# Designing a minibinder for UPF0146 protein HA275_00930

The target is UPF0146 protein HA275_00930 from a Halobacteriales archaeon.

Target sequence: MHSDSTTSLLSILRPFKRLVEVGIGSRFDVAHSLSENRIIVATDIHQCNPPDGVQFVLDDICDPLLDLYSKADIIYALNLPPELHQPTLNVALQVKSKFLFTTLGNDFPEIPVRIETTPGETIYWALE

Starting binder: MSDREKDELIDEVLRRDGYEPDPEIRRRLREALESVARQQGISPEKAIAFLRVRLAIILDELQ

This is the structural model for those sequences.
Amino acid sequence: MHSDSTTSLLSILRPFKRLVEVGIGSRFDVAHSLSENRIIVATDIHQCNPPDGVQFVLDDICDPLLDLYSKADIIYALNLPPELHQPTLNVALQVKSKFLFTTLGNDFPEIPVRIETTPGETIYWALE
Amino acid sequence: MSDREKDELIDEVLRRDGYEPDPEIRRRLREALESVARQQGISPEKAIAFLRVRLAIILDELQ
């Protein structure tokens, strides 16, 4: 049913009850699955149309509405561009949320992380 | 944002439930909106989206 990437991400994220996905873009499968029995907020600087159950808010993580993030157990971001690593960390620190992300292709973390390797993803834990 | 505008946004969010608003839920939504409305540049659309997030949290807390 799910790809190795989706399976790995769901295994890691399923323990959390209130999640915010930063930069959801056009990939809705993780947030949609999580939304079945928990609160999922999704943000992006561009308008997106995720399935019902995912609470989408147009928001720029570099100039955020902090109250969108203030109730999160964890903030996560998939294929997070390098220029957004530090801004997203700053938000997670301010609201005292956990923070993990993945990167695209050859991008490397621009912030200190712990690496977790899974069959489907390399997970970068910025705040535990 | 005026008091009337805030009430209209809250009514729009609650209208989905289709009936008598719980006064405590309305009060909590109003408090959340007032906190956010102090921030410059909040559009009506973004305020509605924020209120939907907060309503979901409030309803979850009431379980």

All structures and binding outcomes here are computed predictions, and none has been measured experimentally.

## Along the binder's third helix

What does V53A+I57E do to the starting design, whose V53 rests on target V41 and whose I57 lies against target I39 and K71? It is predicted to weaken binding drastically. The mutant cannot be placed reliably on the target. Both substitutions remove nonpolar surface, a plausible cause, though their effects cannot be separated.

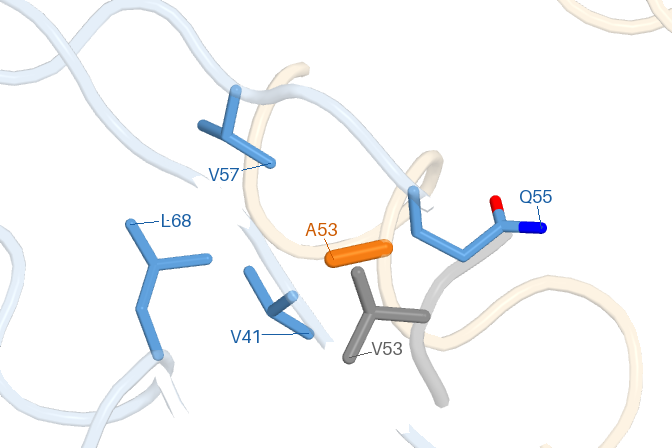
V53A is shown near target V41, Q55, V57 and L68, with the old side chain gray, the new one orange and target residues blue. The close-ups each come from a single predicted structure, whose polar contacts are dashed; some don't hold up in repeat predictions, and the text doesn't count them.

How does V36I+R52S+I57M+D60Y compare? Binder V36 touches target L65 and D67, R52 grazes Q55, I57 meets I39 and K71, and D60 touches I39 while pairing with R18. The calculation disfavors this mutant. Y60 lies against target R38 and I39 but cannot form the salt bridge, a possible cost, since the other contacts persist.

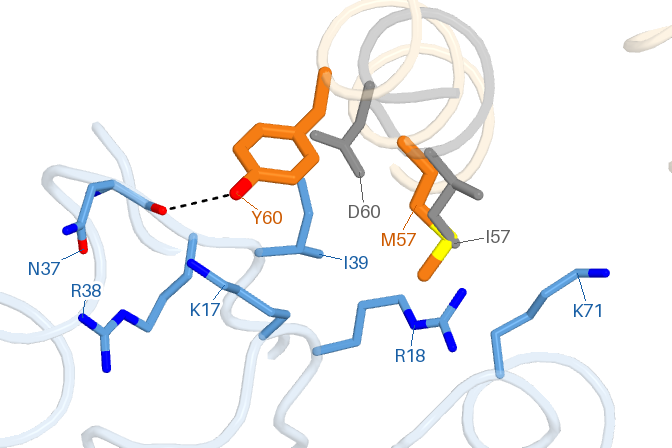
D60Y and I57M are shown near target R18, R38, I39 and K71.

What about S35R+Q40P+A56I, where binder S35 only brushes target D67, Q40 has no lasting contact, and A56 hardly reaches I39 and Q55? This mutant is predicted to improve binding and becomes the incumbent. Binder R35 forms a salt bridge with target D67, and I56 settles against I39 and Q55, while P40 makes no lasting contact. Salt bridges also appear from binder R54 to D67 and from E61 to K71. Added charge pairing and packing probably both help.

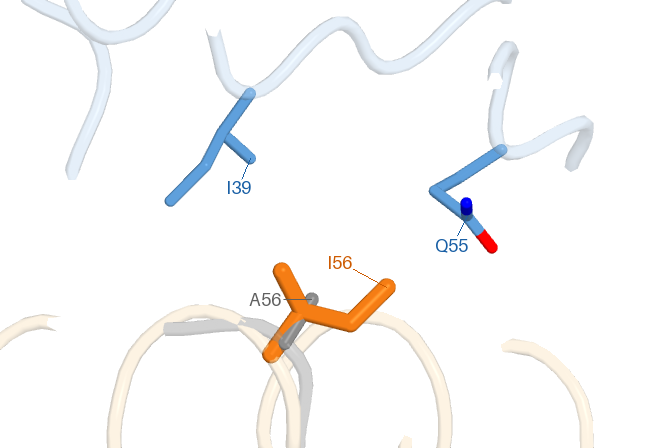
A56I is shown beside target I39 and Q55.

How does K46F+F50Y+I57V fare? Binder K46 pairs with target D59, hydrogen-bonds to the L58 backbone and touches V57 and L65; F50 covers L65, D67 and L68; and I57 meets I39 and K71. The change is predicted to be severely damaging. No dependable complex emerges, so the cause is uncertain, although phenylalanine cannot supply lysine's polar interactions.

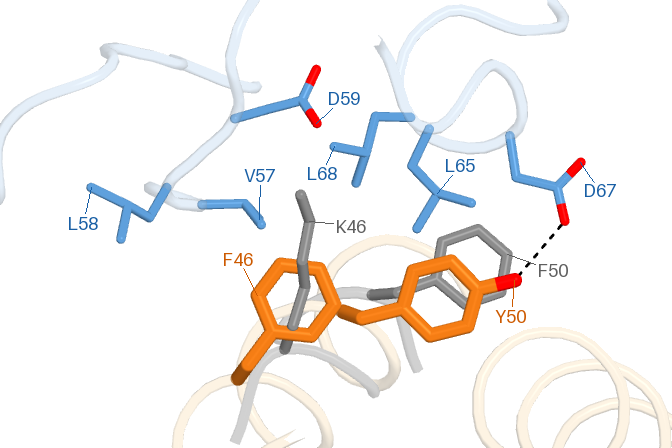
K46F and F50Y are shown near target L58, D59, L65, D67 and L68.

## The binder's loop and the target's D63 to K71 stretch

What follows from S2T+Y19V+Q39K+R54I? Binder S2 and Y19 have no steady partners, and Q39 skims target P64 and L65. Binder R54 bonds with D67 and S70 but sits against the like-charged K71. The mutant is predicted to boost binding and is the new incumbent. Binder K39 pairs with target D63, hydrogen-bonds to the D63 and P64 backbone, and leans on L65. I54 rests on D67, while binder V36 loses D67 and I57 loses I39. The lysine's bonds and relief of repulsion may outweigh these losses.

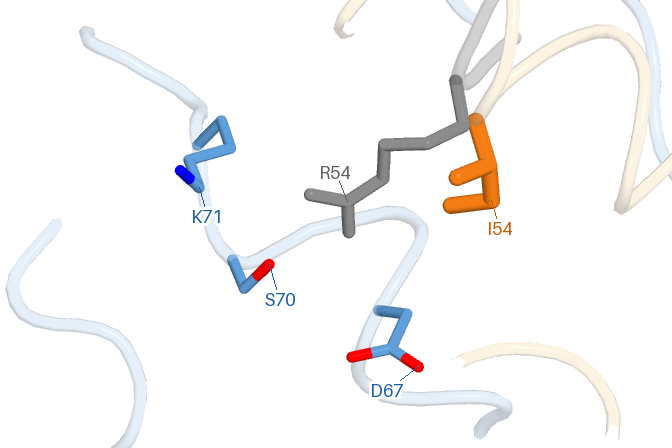
R54I is shown with target D67, S70 and K71.

Where does V53Y+I54H lead, given that binder V53 nestles against target V41 and L68, and I54 against D67? It is predicted to impair binding greatly. Y53 keeps its partners and adds target Q55, but H54 has no lasting contact, and binder K39 leaves L65. The bulky ring may shift the fit, even though binder K46 and I57 gain contacts.

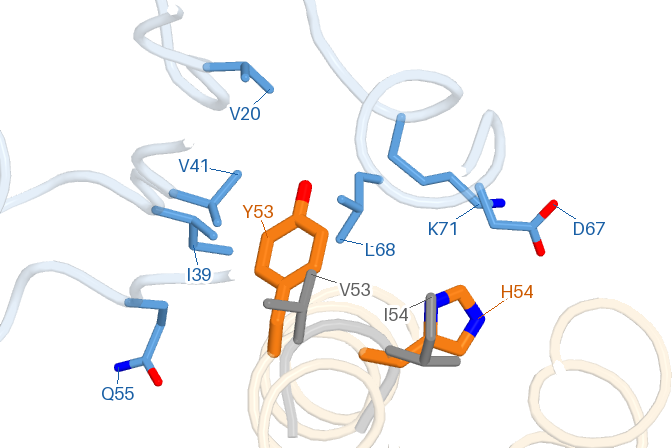
V53Y and I54H are shown near target V41, Q55, D67 and L68.

What happens with K39Q+I42L+I56F? Binder K39 grips target D63, P64 and L65, I42 grazes L65, and I56 sits on I39 and Q55. The calculation strongly disfavors it. Q39 merely brushes target P64 and L65, L42 loses touch, and F56 keeps only Q55. Losing a charge pair along with nonpolar contact is the likely reason.

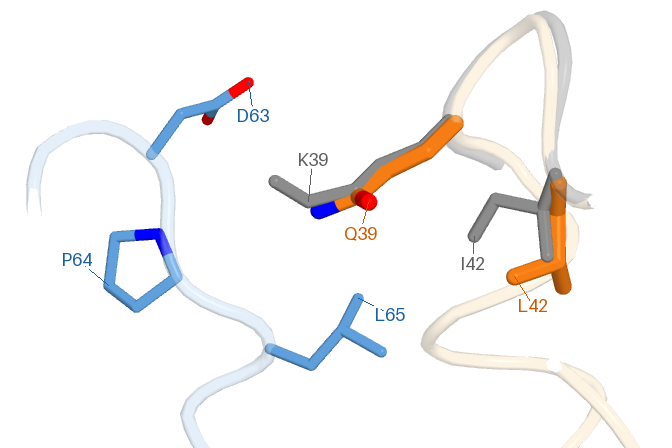
K39Q and I42L are shown beside target D63, P64 and L65.

What is the effect of K39V+A49G+F50I+D60E? Besides K39's hold on target D63 to L65, this alters binder A49, lightly touching F56 and V57; F50, on L65, D67 and L68; and D60, on R18 and I39. Predicted binding is sharply diminished. The mutant finds no convincing position, perhaps because the lysine's charge and the aromatic ring vanish together.

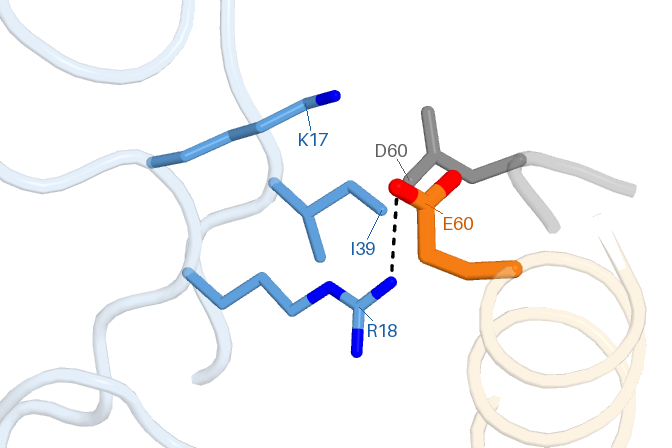
D60E is shown near target K17, R18 and I39.

How does R35S+K39Q behave, given that these binder residues form salt bridges with target D67 and D63, respectively? Restoring the two starting residues is predicted to weaken binding greatly. S35 manages a hydrogen bond to D67, and Q39 just skims L65. Although binder K46 gains target V57, neutral side chains appear to be poor partners for this acidic patch.

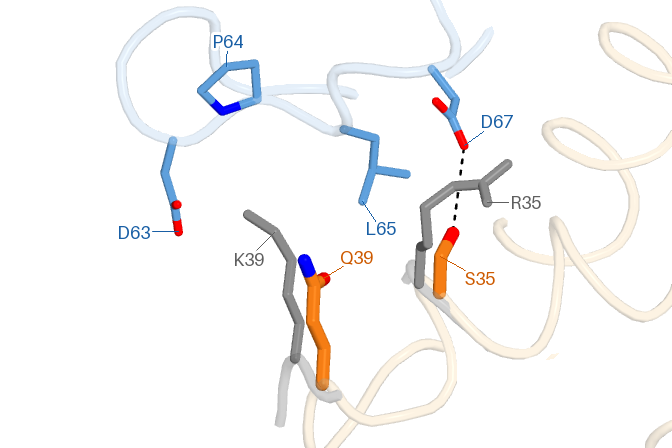
K39Q and R35S are shown with target D63, P64, L65 and D67.

## Across the interface, from target D67 to R18

What comes of R35G+I56M+D60E, when binder R35 pairs with target D67, I56 touches I39 and Q55, and D60 meets R18 and I39? It is predicted to be highly damaging. M56 and E60 keep those contacts, and E60 adds a salt bridge to target K17, but G35 touches nothing steadily. The missing arginine is the likeliest explanation.

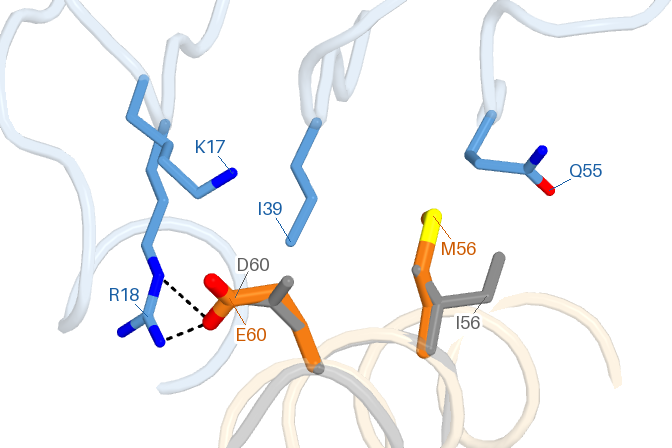
D60E and I56M are shown near target K17, R18, I39 and Q55.

And A32R+K46N? Binder A32 scarcely reaches target D67, while K46 bonds to the L58 backbone, pairs with D59 and touches L65. The change is predicted to be tolerated, with binding about level, and the incumbent stays. R32 gains a salt bridge to D67. N46 keeps the backbone bond and rests on L58 but gives up D59 and L65, and binder K39 also loses L65. Gains and losses may cancel.

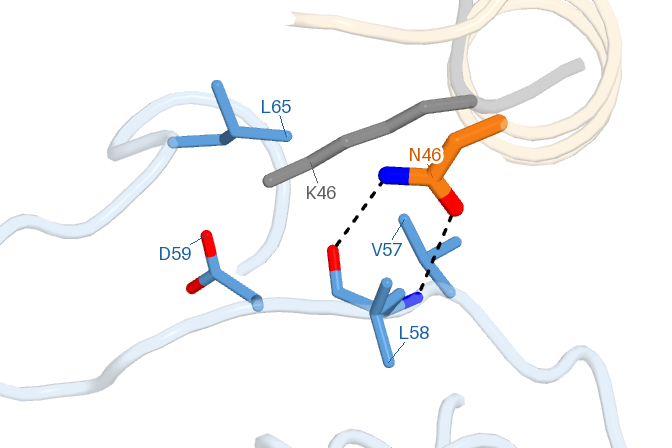
K46N is shown with target V57, L58, D59 and L65.

What does R35S+I54R+I56A do to a binder whose R35 and I54 engage target D67, and whose I56 covers I39 and Q55? These reversions are predicted to diminish binding steeply. S35 and R54 hydrogen-bond to D67, R54 also meets S70 and K71, and A56 hardly reaches its partners. Binder E61 loses K71, and V53 loses L68. New contacts elsewhere apparently cannot make up for two salt bridges and the lost packing.

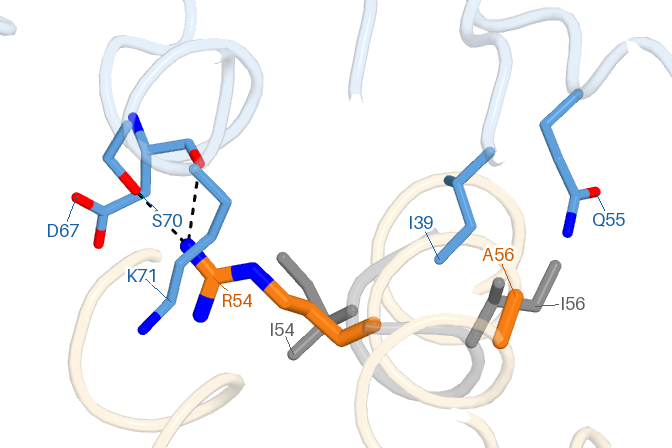
I54R and I56A are shown near target I39, Q55, D67, S70 and K71.

How does K46R+A49G+D60E turn out? Binder K46 engages target L58, D59 and L65, A49 brushes F56 and V57, and D60 meets R18 and I39. The mutant is heavily disfavored by the calculation. R46 and E60 keep the same partners, G49 still grazes V57, and binder K39 loses its backbone bond to D63. Such small shifts hardly explain the result, though glycine may destabilize the helix.

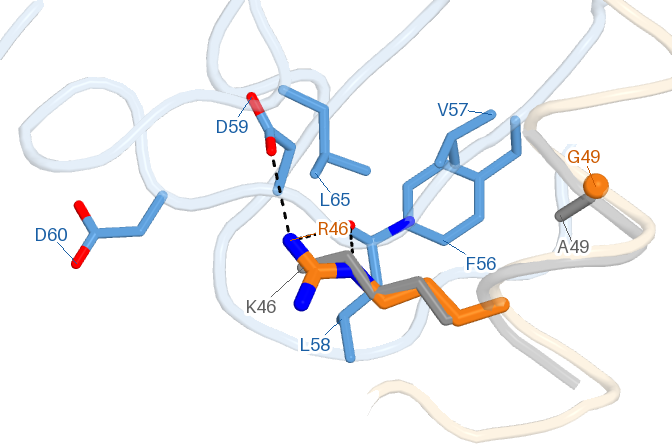
K46R and A49G are shown near target F56, V57, L58, D59 and L65.

## The center and end of the third helix

What about K46R+F50Y+V53A+I56R? Binder K46 meets target L58, D59 and L65; F50 covers L65, D67 and L68; V53 touches V41 and L68; and I56 lies on I39 and Q55. It is predicted to impair binding severely. R46 and Y50 keep their partners, with Y50 adding a hydrogen bond to D67. However, A53 makes only glancing contacts, R56 loses target I39, and binder K39 loses its backbone bond to D63. Thinner hydrophobic packing probably contributes.

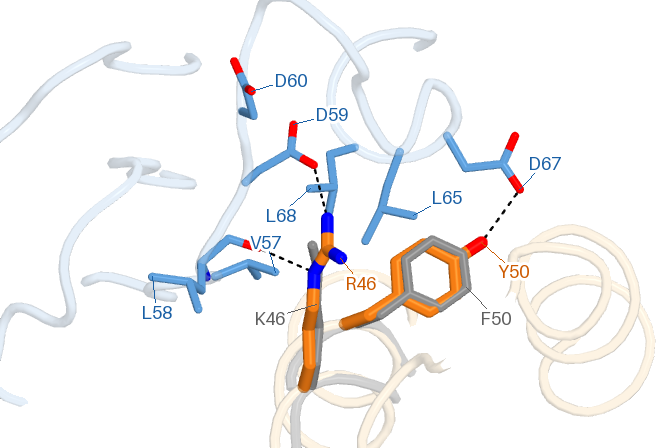
F50Y and K46R are shown with target L58, D59, L65, D67 and L68.

How does F50Y+I57E compare, with binder F50 on target L65, D67 and L68, and I57 against K71? Binding is predicted to weaken greatly. Y50 hydrogen-bonds to D67 but leaves L65, and binder I54 loses D67. E57 touches K71 without forming a salt bridge. Both substitutions may add polarity without enough compensation.

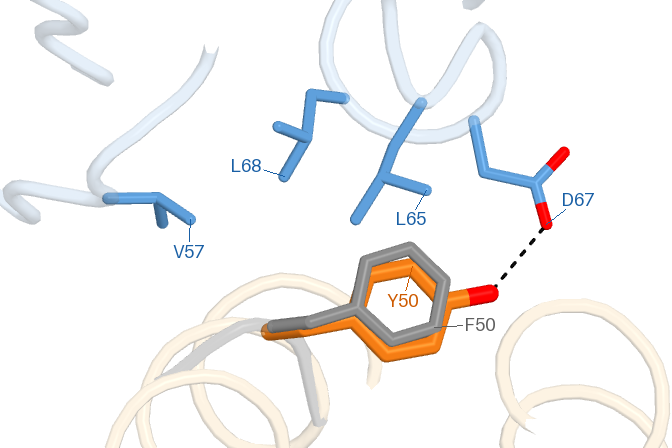
F50Y is shown near target V57, L65, D67 and L68.

What results from I42M+I57D, where binder I42 skims target L65 and I57 leans on K71? The pair is predicted to be advantageous and becomes the incumbent. M42 makes fuller contact with L65. D57 stays against K71 and pairs with target R18, while binder D60 loses that salt bridge and K39 loses its backbone bond to D63. Methionine's reach or aspartate's placement may be responsible. Charge alone seems insufficient, as both I57E mutants fare poorly, albeit alongside other substitutions.

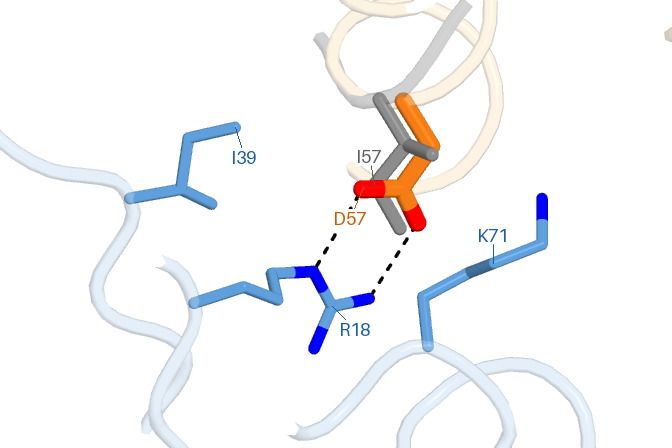
I57D is shown with target R18, I39 and K71.

## The binder's second helix and loop

What does E24D+R35E+K39S do? Binder E24 has no steady partner, R35 pairs with target D67, and K39 pairs with D63 and touches L65. It is predicted to be very damaging. None of the new residues holds a lasting contact. Two salt bridges disappear, and E35 may also be repelled by target D67.

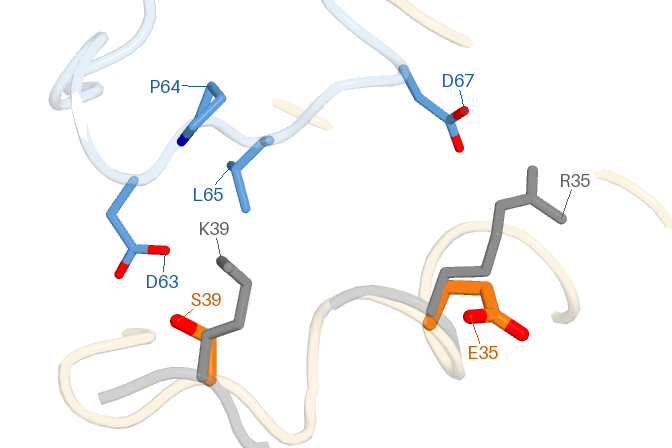
K39S and R35E are shown near target D63, P64, L65 and D67.

## What the target asks of a binder

The best design overall carries S2T+Y19V+S35R+Q39K+Q40P+I42M+R54I+A56I+I57D. It is predicted to bind far more strongly than the starting design, with a confidently modelled interface.

Final binder: MTDREKDELIDEVLRRDGVEPDPEIRRRLREALERVARKPGMSPEKAIAFLRVILIDILDELQ

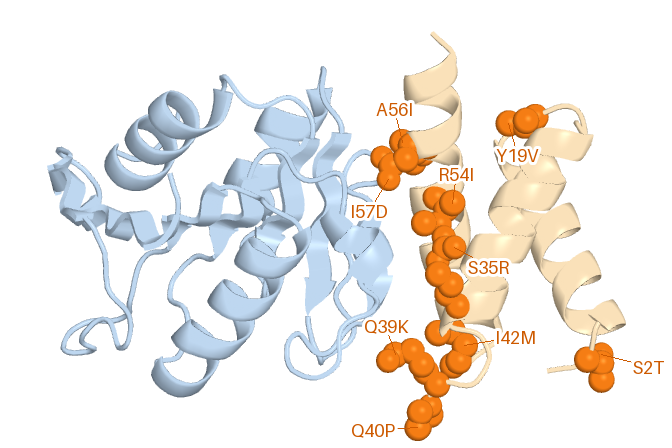
The final complex is shown with the target pale blue, the binder pale orange and side chains that differ from the start as orange spheres.

Because substitutions always come in groups, the role of each position is inferred. The predictions most consistently favor positive charges at binder positions 35 and 39, facing target D67 and D63. Every mutant that removes either charge falls far behind.

They also favor a hydrophobic center: binder F50 on target L65 and L68, V53 on V41 and L68, and I56 on I39 and Q55, flanked by M42 on L65, A49 on V57 and I54 on D67. Binder position 46 bonds to the target's L58 backbone as lysine or, in a tolerated mutant, asparagine. At the helix's end, the favored design sets binder D57 against target R18, D60 against I39 and E61 against K71.

The predictions argue against neutral or acidic residues at binder positions 35 and 39, and against shrinking or enlarging V53 and I56. Tyrosine at 50, glycine at 49 and glutamate at 57 or 60 appear only in disfavored mutants, even when they bring an extra bond.